User: The target is a DUF305 domain-containing protein from Alphaproteobacteria, possibly a single domain of it.

Target sequence: MRSRMTLLMAIGLSVSTAAIAQTDGFASAMDAAMTRMHGAMMTGYSNDPDRDFARMMIPHHQGAIDMAEIELRYGKDERLRRLAQGIIVEQRQEIAVMQGILSEGGALPRHTGPTATGHPHHGDRS

Starting 65-residue minibinder: DALTPEERELVREFERGQRRRFRAFMERVRRGEADEAAIREFFREFFRRWFEFFAFLFRRRRRRA

Folding the sequences together gives this model.
Amino acid sequence: MRSRMTLLMAIGLSVSTAAIAQTDGFASAMDAAMTRMHGAMMTGYSNDPDRDFARMMIPHHQGAIDMAEIELRYGKDERLRRLAQGIIVEQRQEIAVMQGILSEGGALPRHTGPTATGHPHHGDRS
Amino acid sequence: DALTPEERELVREFERGQRRRFRAFMERVRRGEADEAAIREFFREFFRRWFEFFAFLFRRRRRRA
Repeated sequence: MRSRMTLLMAIGLSVSTAAIAQTDGFASAMDAAMTRMHGAMMTGYSNDPDRDFARMMIPHHQGAIDMAEIELRYGKDERLRRLAQGIIVEQRQEIAVMQGILSEGGALPRHTGPTATGHPHHGDRS
Repeated sequence: DALTPEERELVREFERGQRRRFRAFMERVRRGEADEAAIREFFREFFRRWFEFFAFLFRRRRRRA
């Protein structure tokens, strides 16, 4: 009985601790994700607004992905989980676009060629 | 260019507001006080507020420069 009571209490404690940790873990993880996002979004500004936008929006999107992943790890509400899955997919795509822009804009003024659409001119008529 | 002290305070105030809004809304969800439409609208606005806030900072810095 004492052994089994201790095991049941340990199992019960583990279940209660896991449930409490899941609740505290969710809130704590969300706070940490917001803190990371905030710090990463506080980059310096330059004279290039396109680079400034991308450098700020990448960590914003990563923060949204982190929060969505935390929901999928801890959350049970299917509506929130569906929203979280959409956030992850869409925001990863946008991060890739912005990372591409930063790699070109930082090293080259206009990518390796004309615009991707074949827009060759900055003519005065445009 | 690093953020000015004023810009850093604007960011801190914004973040405190977002944390407060997030926590309050998630409590409503836990209590069953929000339907799916309310959840989608809250998070749409929640992330849009970040985008709009930093767009404001970008416009503010362009005018200063």

What is the site like?

Advisor: It is mostly helical and rich in methionine, with histidines H38 and H60 among the nonpolar side chains and a loop spanning M42 to S46. The binder lays two helices across it. Every structure and outcome here is computed, and none has been checked by experiment.

User: Binder D1 only grazes target Y45. Give me a call on D1M: keep, cut, or indifferent?

Advisor: Indifferent; predicted binding is flat, so D1 stays. The methionine rests against target G44, but a contact at the binder's presumably mobile tip may be worth little.

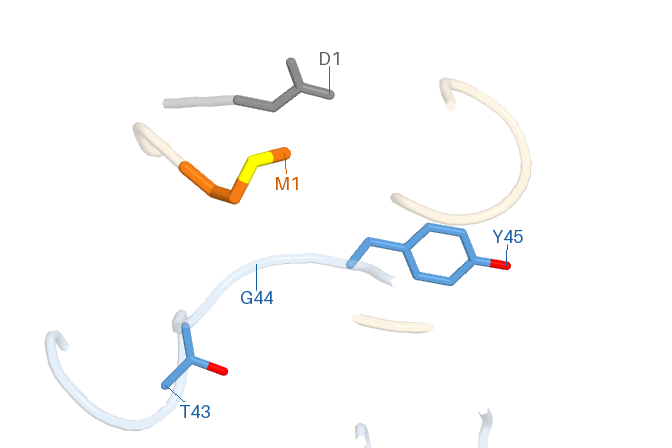
D1M near target T43, G44 and Y45, with the old side chain gray, the new one orange and target residues blue. Here and below, any dashes link polar atoms that lie close in one sampled model; a bond that most other predictions lack is treated as absent in the text.

User: Explain whether E36W/F58Y/A65Y gains or loses predicted affinity compared with the starting design.

Advisor: In the binder's second helix, E36 lies against target R79 and forms a salt bridge with R82, while F58 meets target Y45, D52 and M56. Binder A65 has no stable partner. The variant loses predicted affinity, and its placement is uncertain. Removing the salt bridge may contribute.

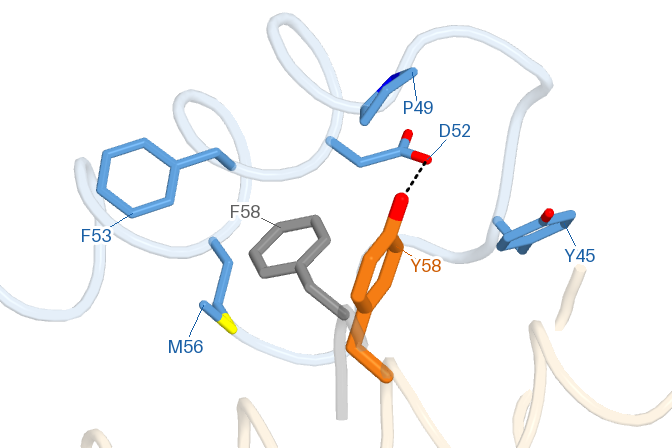
F58Y beside target Y45, D52 and M56.

User: Is the binder predicted to bind better or worse after F22P/F51Y/R61A?

Advisor: Binder F22 touches target F26 and M30, binder F51 touches target F53 and M57, and binder R61 leans on target Y45. Worse, by prediction, with no reliable pose to inspect. Proline could disrupt the first helix, though its effect is not isolated.

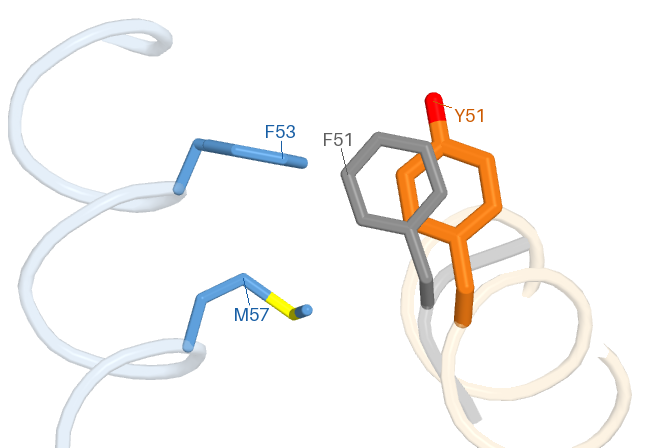
F51Y beside target F53 and M57.

User: Is predicted binding lost with A2I/M26F/R61W?

Advisor: Binder A2 has no lasting contact, M26 meets target L80, and R61 meets target Y45. Yes, predicted binding declines. The variant cannot be placed with confidence, so contacts do not explain why.

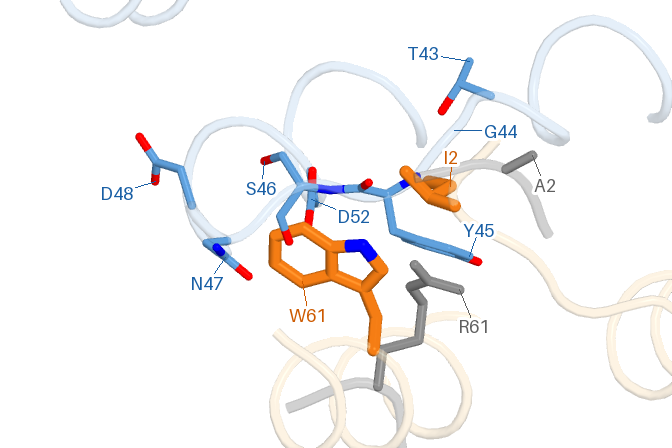
R61W and A2I, overlaid on the earlier pose, near target G44, Y45 and S46.

User: Binder L57, in the second helix, has no consistent target contact. Does L57F compromise computed binding?

Advisor: No, it is predicted to roughly match the starting design, which stays. The pose is uncertain, so there is no evidence that the ring finds a partner.

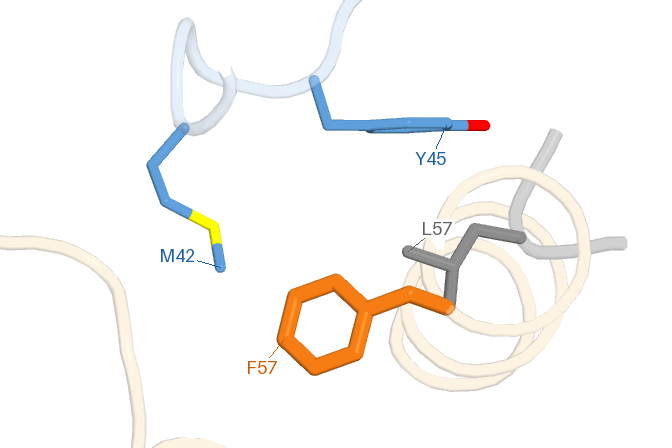
L57F near target M42 and Y45.

User: Could E15F/R19L/F47Y cost the binder some of its predicted grip?

Advisor: Binder E15 hydrogen-bonds to target H38, and R19 skims target D31, M34 and T35. Binder F47 sits against target A64 and M67, with a backbone hydrogen bond to H60. Yes, the modelled grip loosens, and the new contacts are unresolved. One possible cost is putting a tyrosine hydroxyl into a largely nonpolar patch.

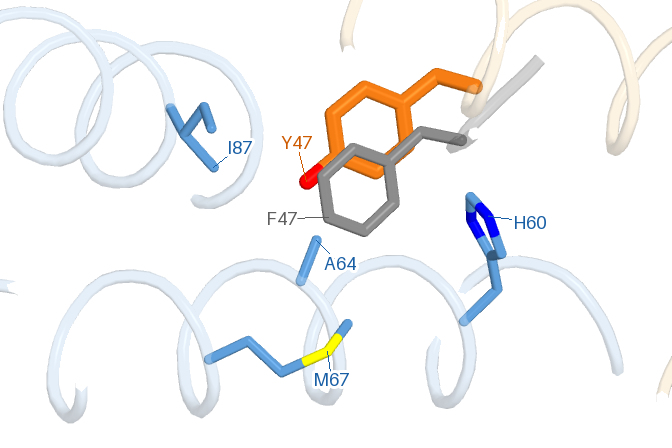
F47Y among target H60, A64, M67 and I87.

User: Keep, cut, or indifferent on F22Y/D35E/R61Y?

Advisor: Binder F22 covers target F26 and M30, D35 in the connecting loop brushes target R79, and R61 touches target Y45. Cut; predicted binding worsens. No dependable pose emerges, so a poor fit between the hydroxyl at 22 and its oily neighbours is only a guess.

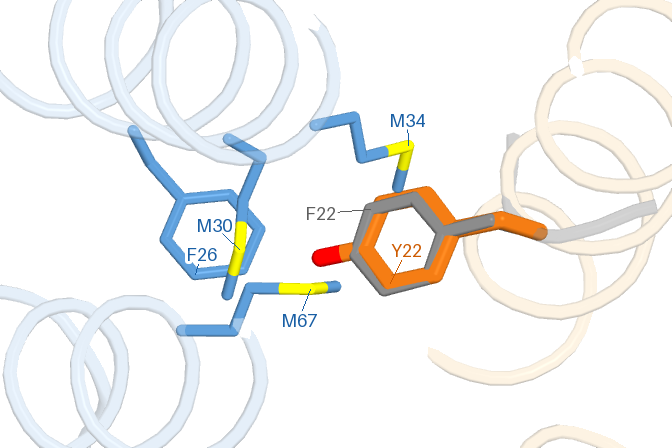
F22Y, overlaid on the earlier pose, with target F26, M30, M34 and M67.

User: Is E15L/R19K/F54Y expected to gain or lose affinity?

Advisor: Binder E15 bonds to target H38, R19 only skirts target D31, M34 and T35, and F54 lies on target M41 and M56. The variant gains a great deal of predicted affinity and becomes the best design so far, carrying all three changes forward.

Binder L15 now nestles against target M34, T35 and H38, while K19 lies along target D31 and M34 and hydrogen-bonds to T35. Binder Y54 keeps the old ring's partners, adds target M42, and hydrogen-bonds to both the side chain and backbone of H38. Binder V11 and F14 also engage H38 in new ways, although F58 leaves target Y45 and D52. Pairing nonpolar packing with well-placed hydrogen bonds probably suits this target helix, but no single change can take the credit.

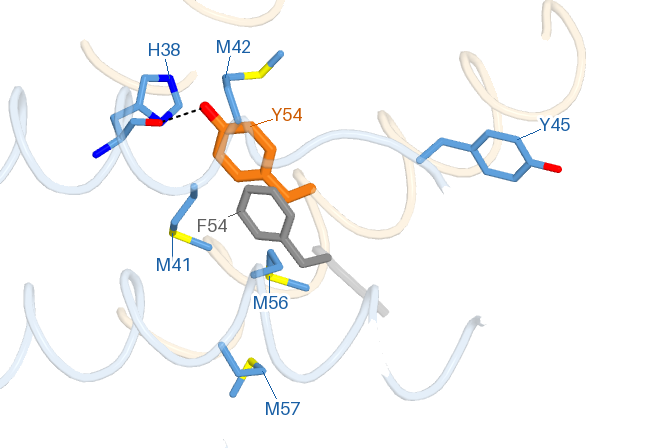
F54Y with target H38, M41, M42 and M56.

User: Is that design predicted to bind better or worse after W50D/F51D/Y54F?

Advisor: Binder W50 spans target M34, M37, H38 and M41, and F51 covers target F53, M56 and M57. Both W50 and Y54 hydrogen-bond to target H38. Far worse, by prediction, with no trustworthy pose. Burying two carboxylates among methionines is probably costly, and the bonding hydroxyl at 54 disappears too.

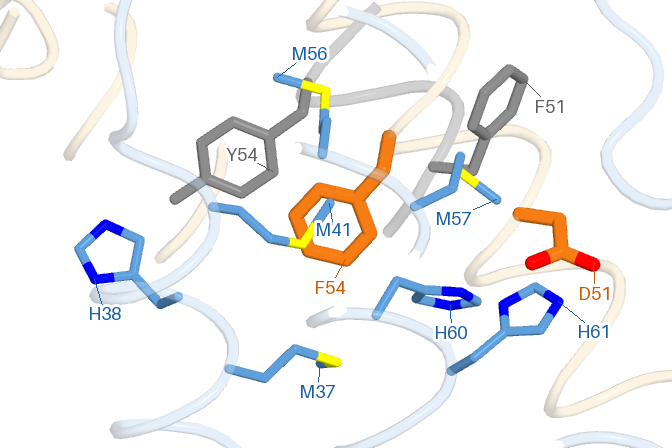
Y54F and F51D near target H38, M41, M56 and M57.

User: Is modelled binding lost with W50T/F51R/F58L?

Advisor: Binder W50 and F51 occupy that same methionine-rich patch, and F58 touches target M42, T43, G44 and M56. Yes, computed binding declines sharply. Binder T50 reaches only target M41 and H60, R51 meets target M57 and H60, and L58 meets target D52. The hydrogen bonds from binder positions 11 and 50 to target H38 vanish. Thinner coverage of the site's centre is a likely cause.

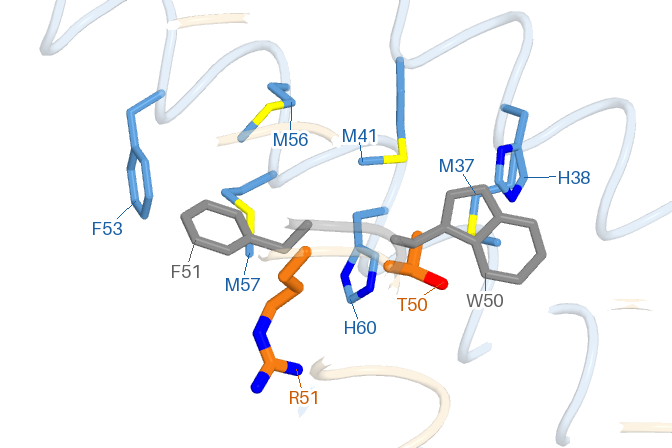
W50T and F51R with target M37, H38, M41, M57 and H60.

User: Does L3F/F43L/F47T compromise predicted binding relative to the best design so far?

Advisor: Binder L3 touches target M42, F43 touches target L83, and F47 lies across target M37, A64 and M67. Yes, it severely compromises predicted binding. Binder F3 adds target Y45 and L43 retains target L83, but T47 meets only target H60. Binder W50 also loses its bond to target H38. Threonine may be too small to fill the ring's space, though the changes are not separated.

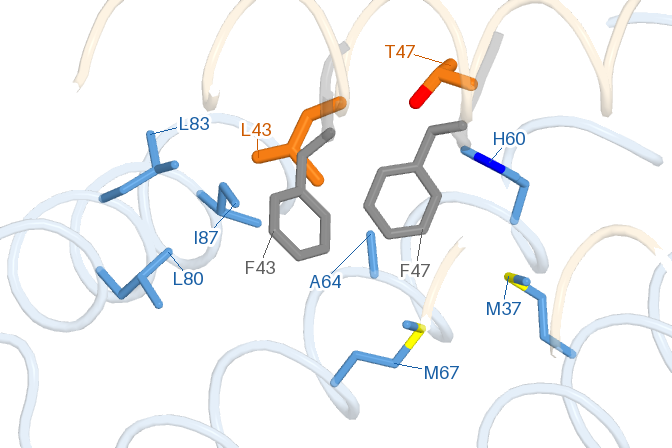
F47T and F43L with target M37, H60, A64, M67 and L83.

User: Could D35S/F51A/A55F cost the binder some of its modelled grip?

Advisor: Binder D35 grazes target R79, F51 covers target F53, M56 and M57, and A55 has no regular partner. No, the predicted grip tightens, and this becomes the best design so far. Binder F55, one helical turn along, takes over the partners of F51, while A51 fits against target M57 and H60. Binder S35 still only brushes R79. The ring may reach the patch more comfortably from 55, but the gain belongs to the set.

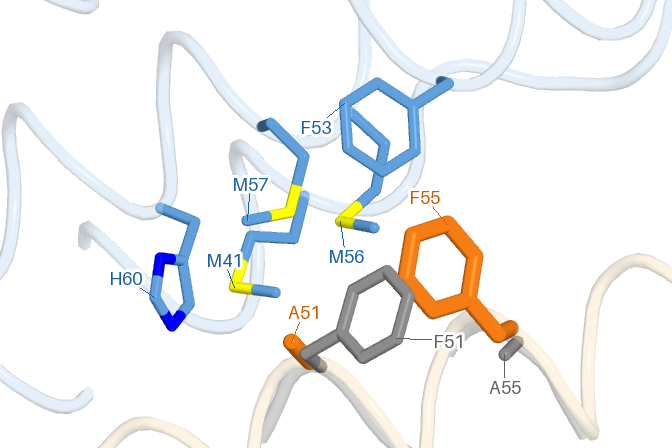
F51A and A55F with target F53, M56, M57 and H60.

User: In this design, binder R61 has no persistent contact. What is your call on R61Q?

Advisor: Keep; predicted binding improves, and Q61 is carried forward. It settles against target Y45, and binder F58 picks up contact with target M42. A shorter, neutral side chain may sit more easily beside this target loop, especially at the arginine-rich end of the binder.

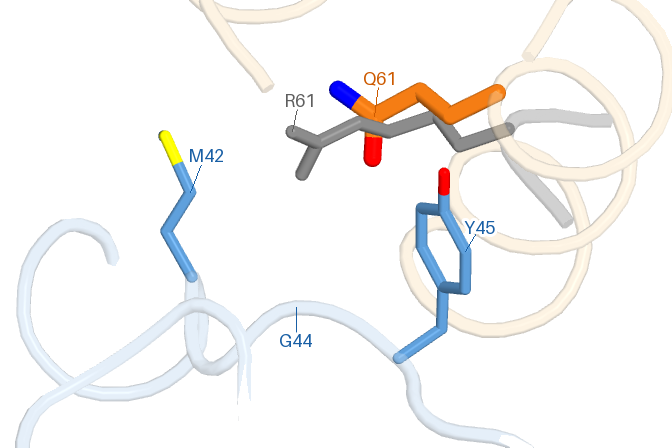
R61Q near target M42, G44 and Y45.

User: Binder K19 lies along target D31 and M34 and bonds to T35. Explain whether K19H gains or loses computed affinity.

Advisor: It loses a great deal of predicted affinity. Histidine keeps only target M34, and farther along the helix, binder V11 and F14 lose interactions with target H38. Lysine's flexible reach and positive charge probably suit the spot beside D31 and T35, and may help seat the whole first helix.

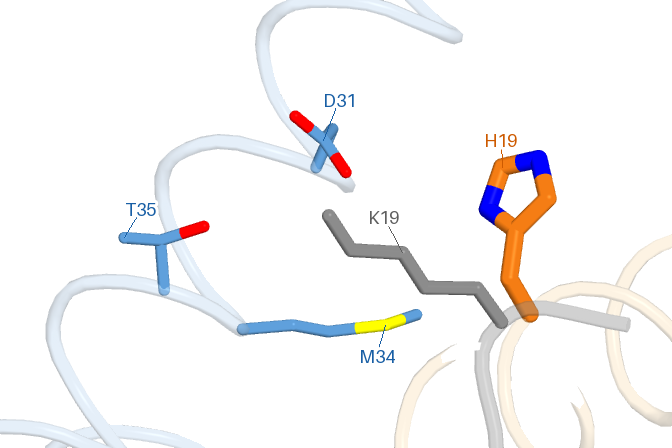
K19H with target D31, M34 and T35.

User: Binder F43 rests on target L83. Would predicted binding be better or worse after F43W?

Advisor: Worse, the prediction suggests. Tryptophan keeps L83 and adds target M67 and I87, so the contacts alone do not explain the decline. The larger ring may be awkward to accommodate.

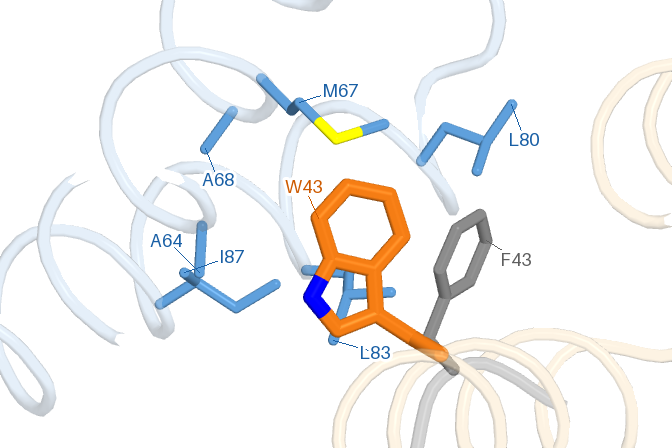
F43W among target M67, L80, L83 and I87.

User: Binder L3, in the opening loop, touches target M42. Is predicted binding lost with L3V?

Advisor: No, it is expected to be preserved, and L3 stays. The shorter valine falls away from M42 while binder L57 comes against it, which suggests the contact from position 3 is replaceable.

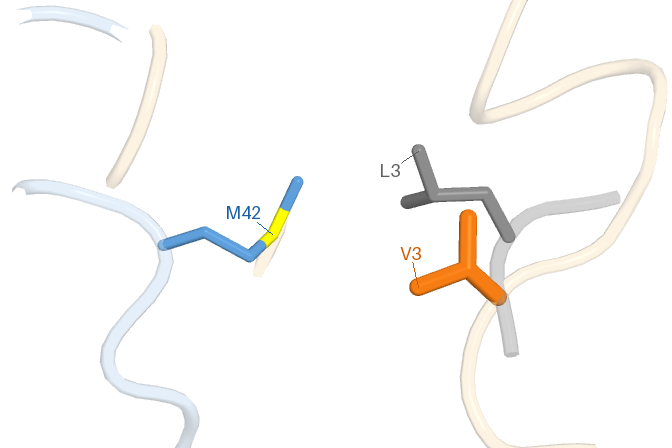
L3V beside target M42.

User: Does S35Q/E36Y/R62F compromise modelled binding?

Advisor: Binder S35 skims target R79. Binder E36 touches R79 and forms a salt bridge with target R82, while R62 touches target Y45 and forms another with D52. Yes, predicted binding suffers. Binder Q35 still skims R79, and Y36 and F62 keep the packing against R79 and Y45, but both salt bridges go, and binder F58 leaves target M42. The rings probably cannot make up for the lost charge pairing.

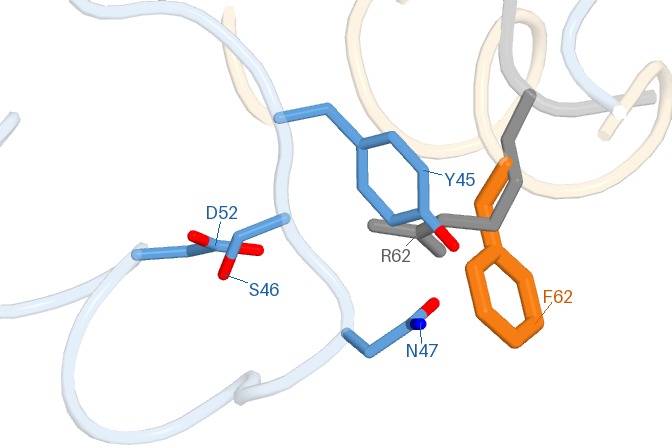
R62F near target Y45, S46, N47 and D52.

User: Could K19Y/R23F/Y54T weaken the predicted grip on the target?

Advisor: Binder K19 engages target D31, M34 and T35, R23 forms a salt bridge with D31, and Y54 bonds to target H38 amid M41, M42 and M56. Yes, the modelled grip loosens greatly. Binder Y19 still bonds to T35 and adds a bond to the D31 backbone, but F23 trades the salt bridge for contact with target A27, and T54 keeps only M41 and M56. Losing the H38 bonds and the charge pair together plausibly explains the drop.

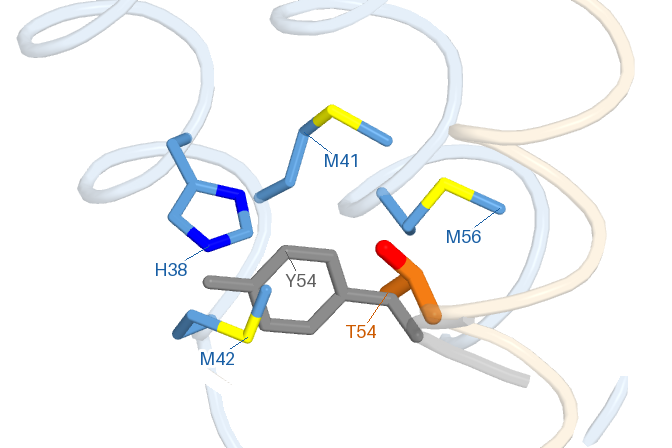
Y54T with target H38, M41, M42 and M56.

User: Which design comes out best overall?

Advisor: The one carrying E15L/R19K/D35S/F51A/F54Y/A55F/R61Q. It is predicted to bind far better than the start, with a confidently modelled interface.

Its sequence: DALTPEERELVREFLRGQKRRFRAFMERVRRGEASEAAIREFFREFFRRWAEFYFFLFRRQRRRA

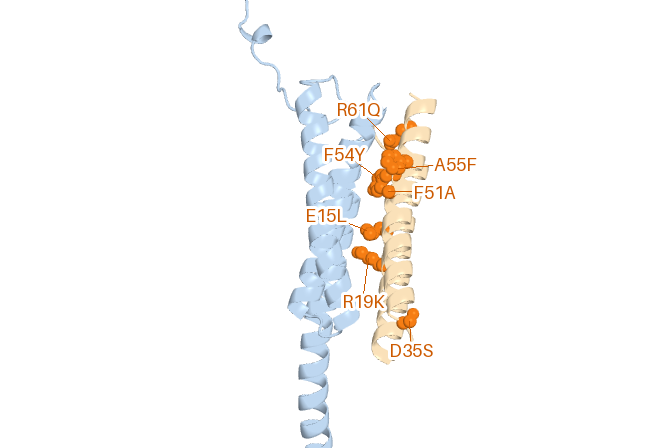
The whole final complex, with the target pale blue, the binder pale orange and side chains that differ from the start as orange spheres.

User: What does this target want from a binder?

Advisor: The predictions favor aromatic side chains over its methionine-rich surface, supplied by binder F22, F47, W50, Y54, F55 and F58, with a small alanine at 51 alongside the ring at 55. Target H38 is a focal point, hydrogen-bonding with binder W50 and Y54 and flanked by nonpolar V11, F14 and L15.

Around that core, they favor polar residues: lysine at binder 19 for target D31 and T35, and glutamine at 61 for target Y45, each supported by a single change. Binder R23, E36 and R62 pair with opposite charges on target D31, R82 and D52, though their value is inferred from combined changes. Binder positions 1, 3 and 57 tolerate the single changes tried.

The predictions argue against small or charged replacements at binder 47, 50 and 54, against histidine at 19, and against trading salt bridges for rings. At 43 they favor phenylalanine over tryptophan, even though the larger ring touches more of the target.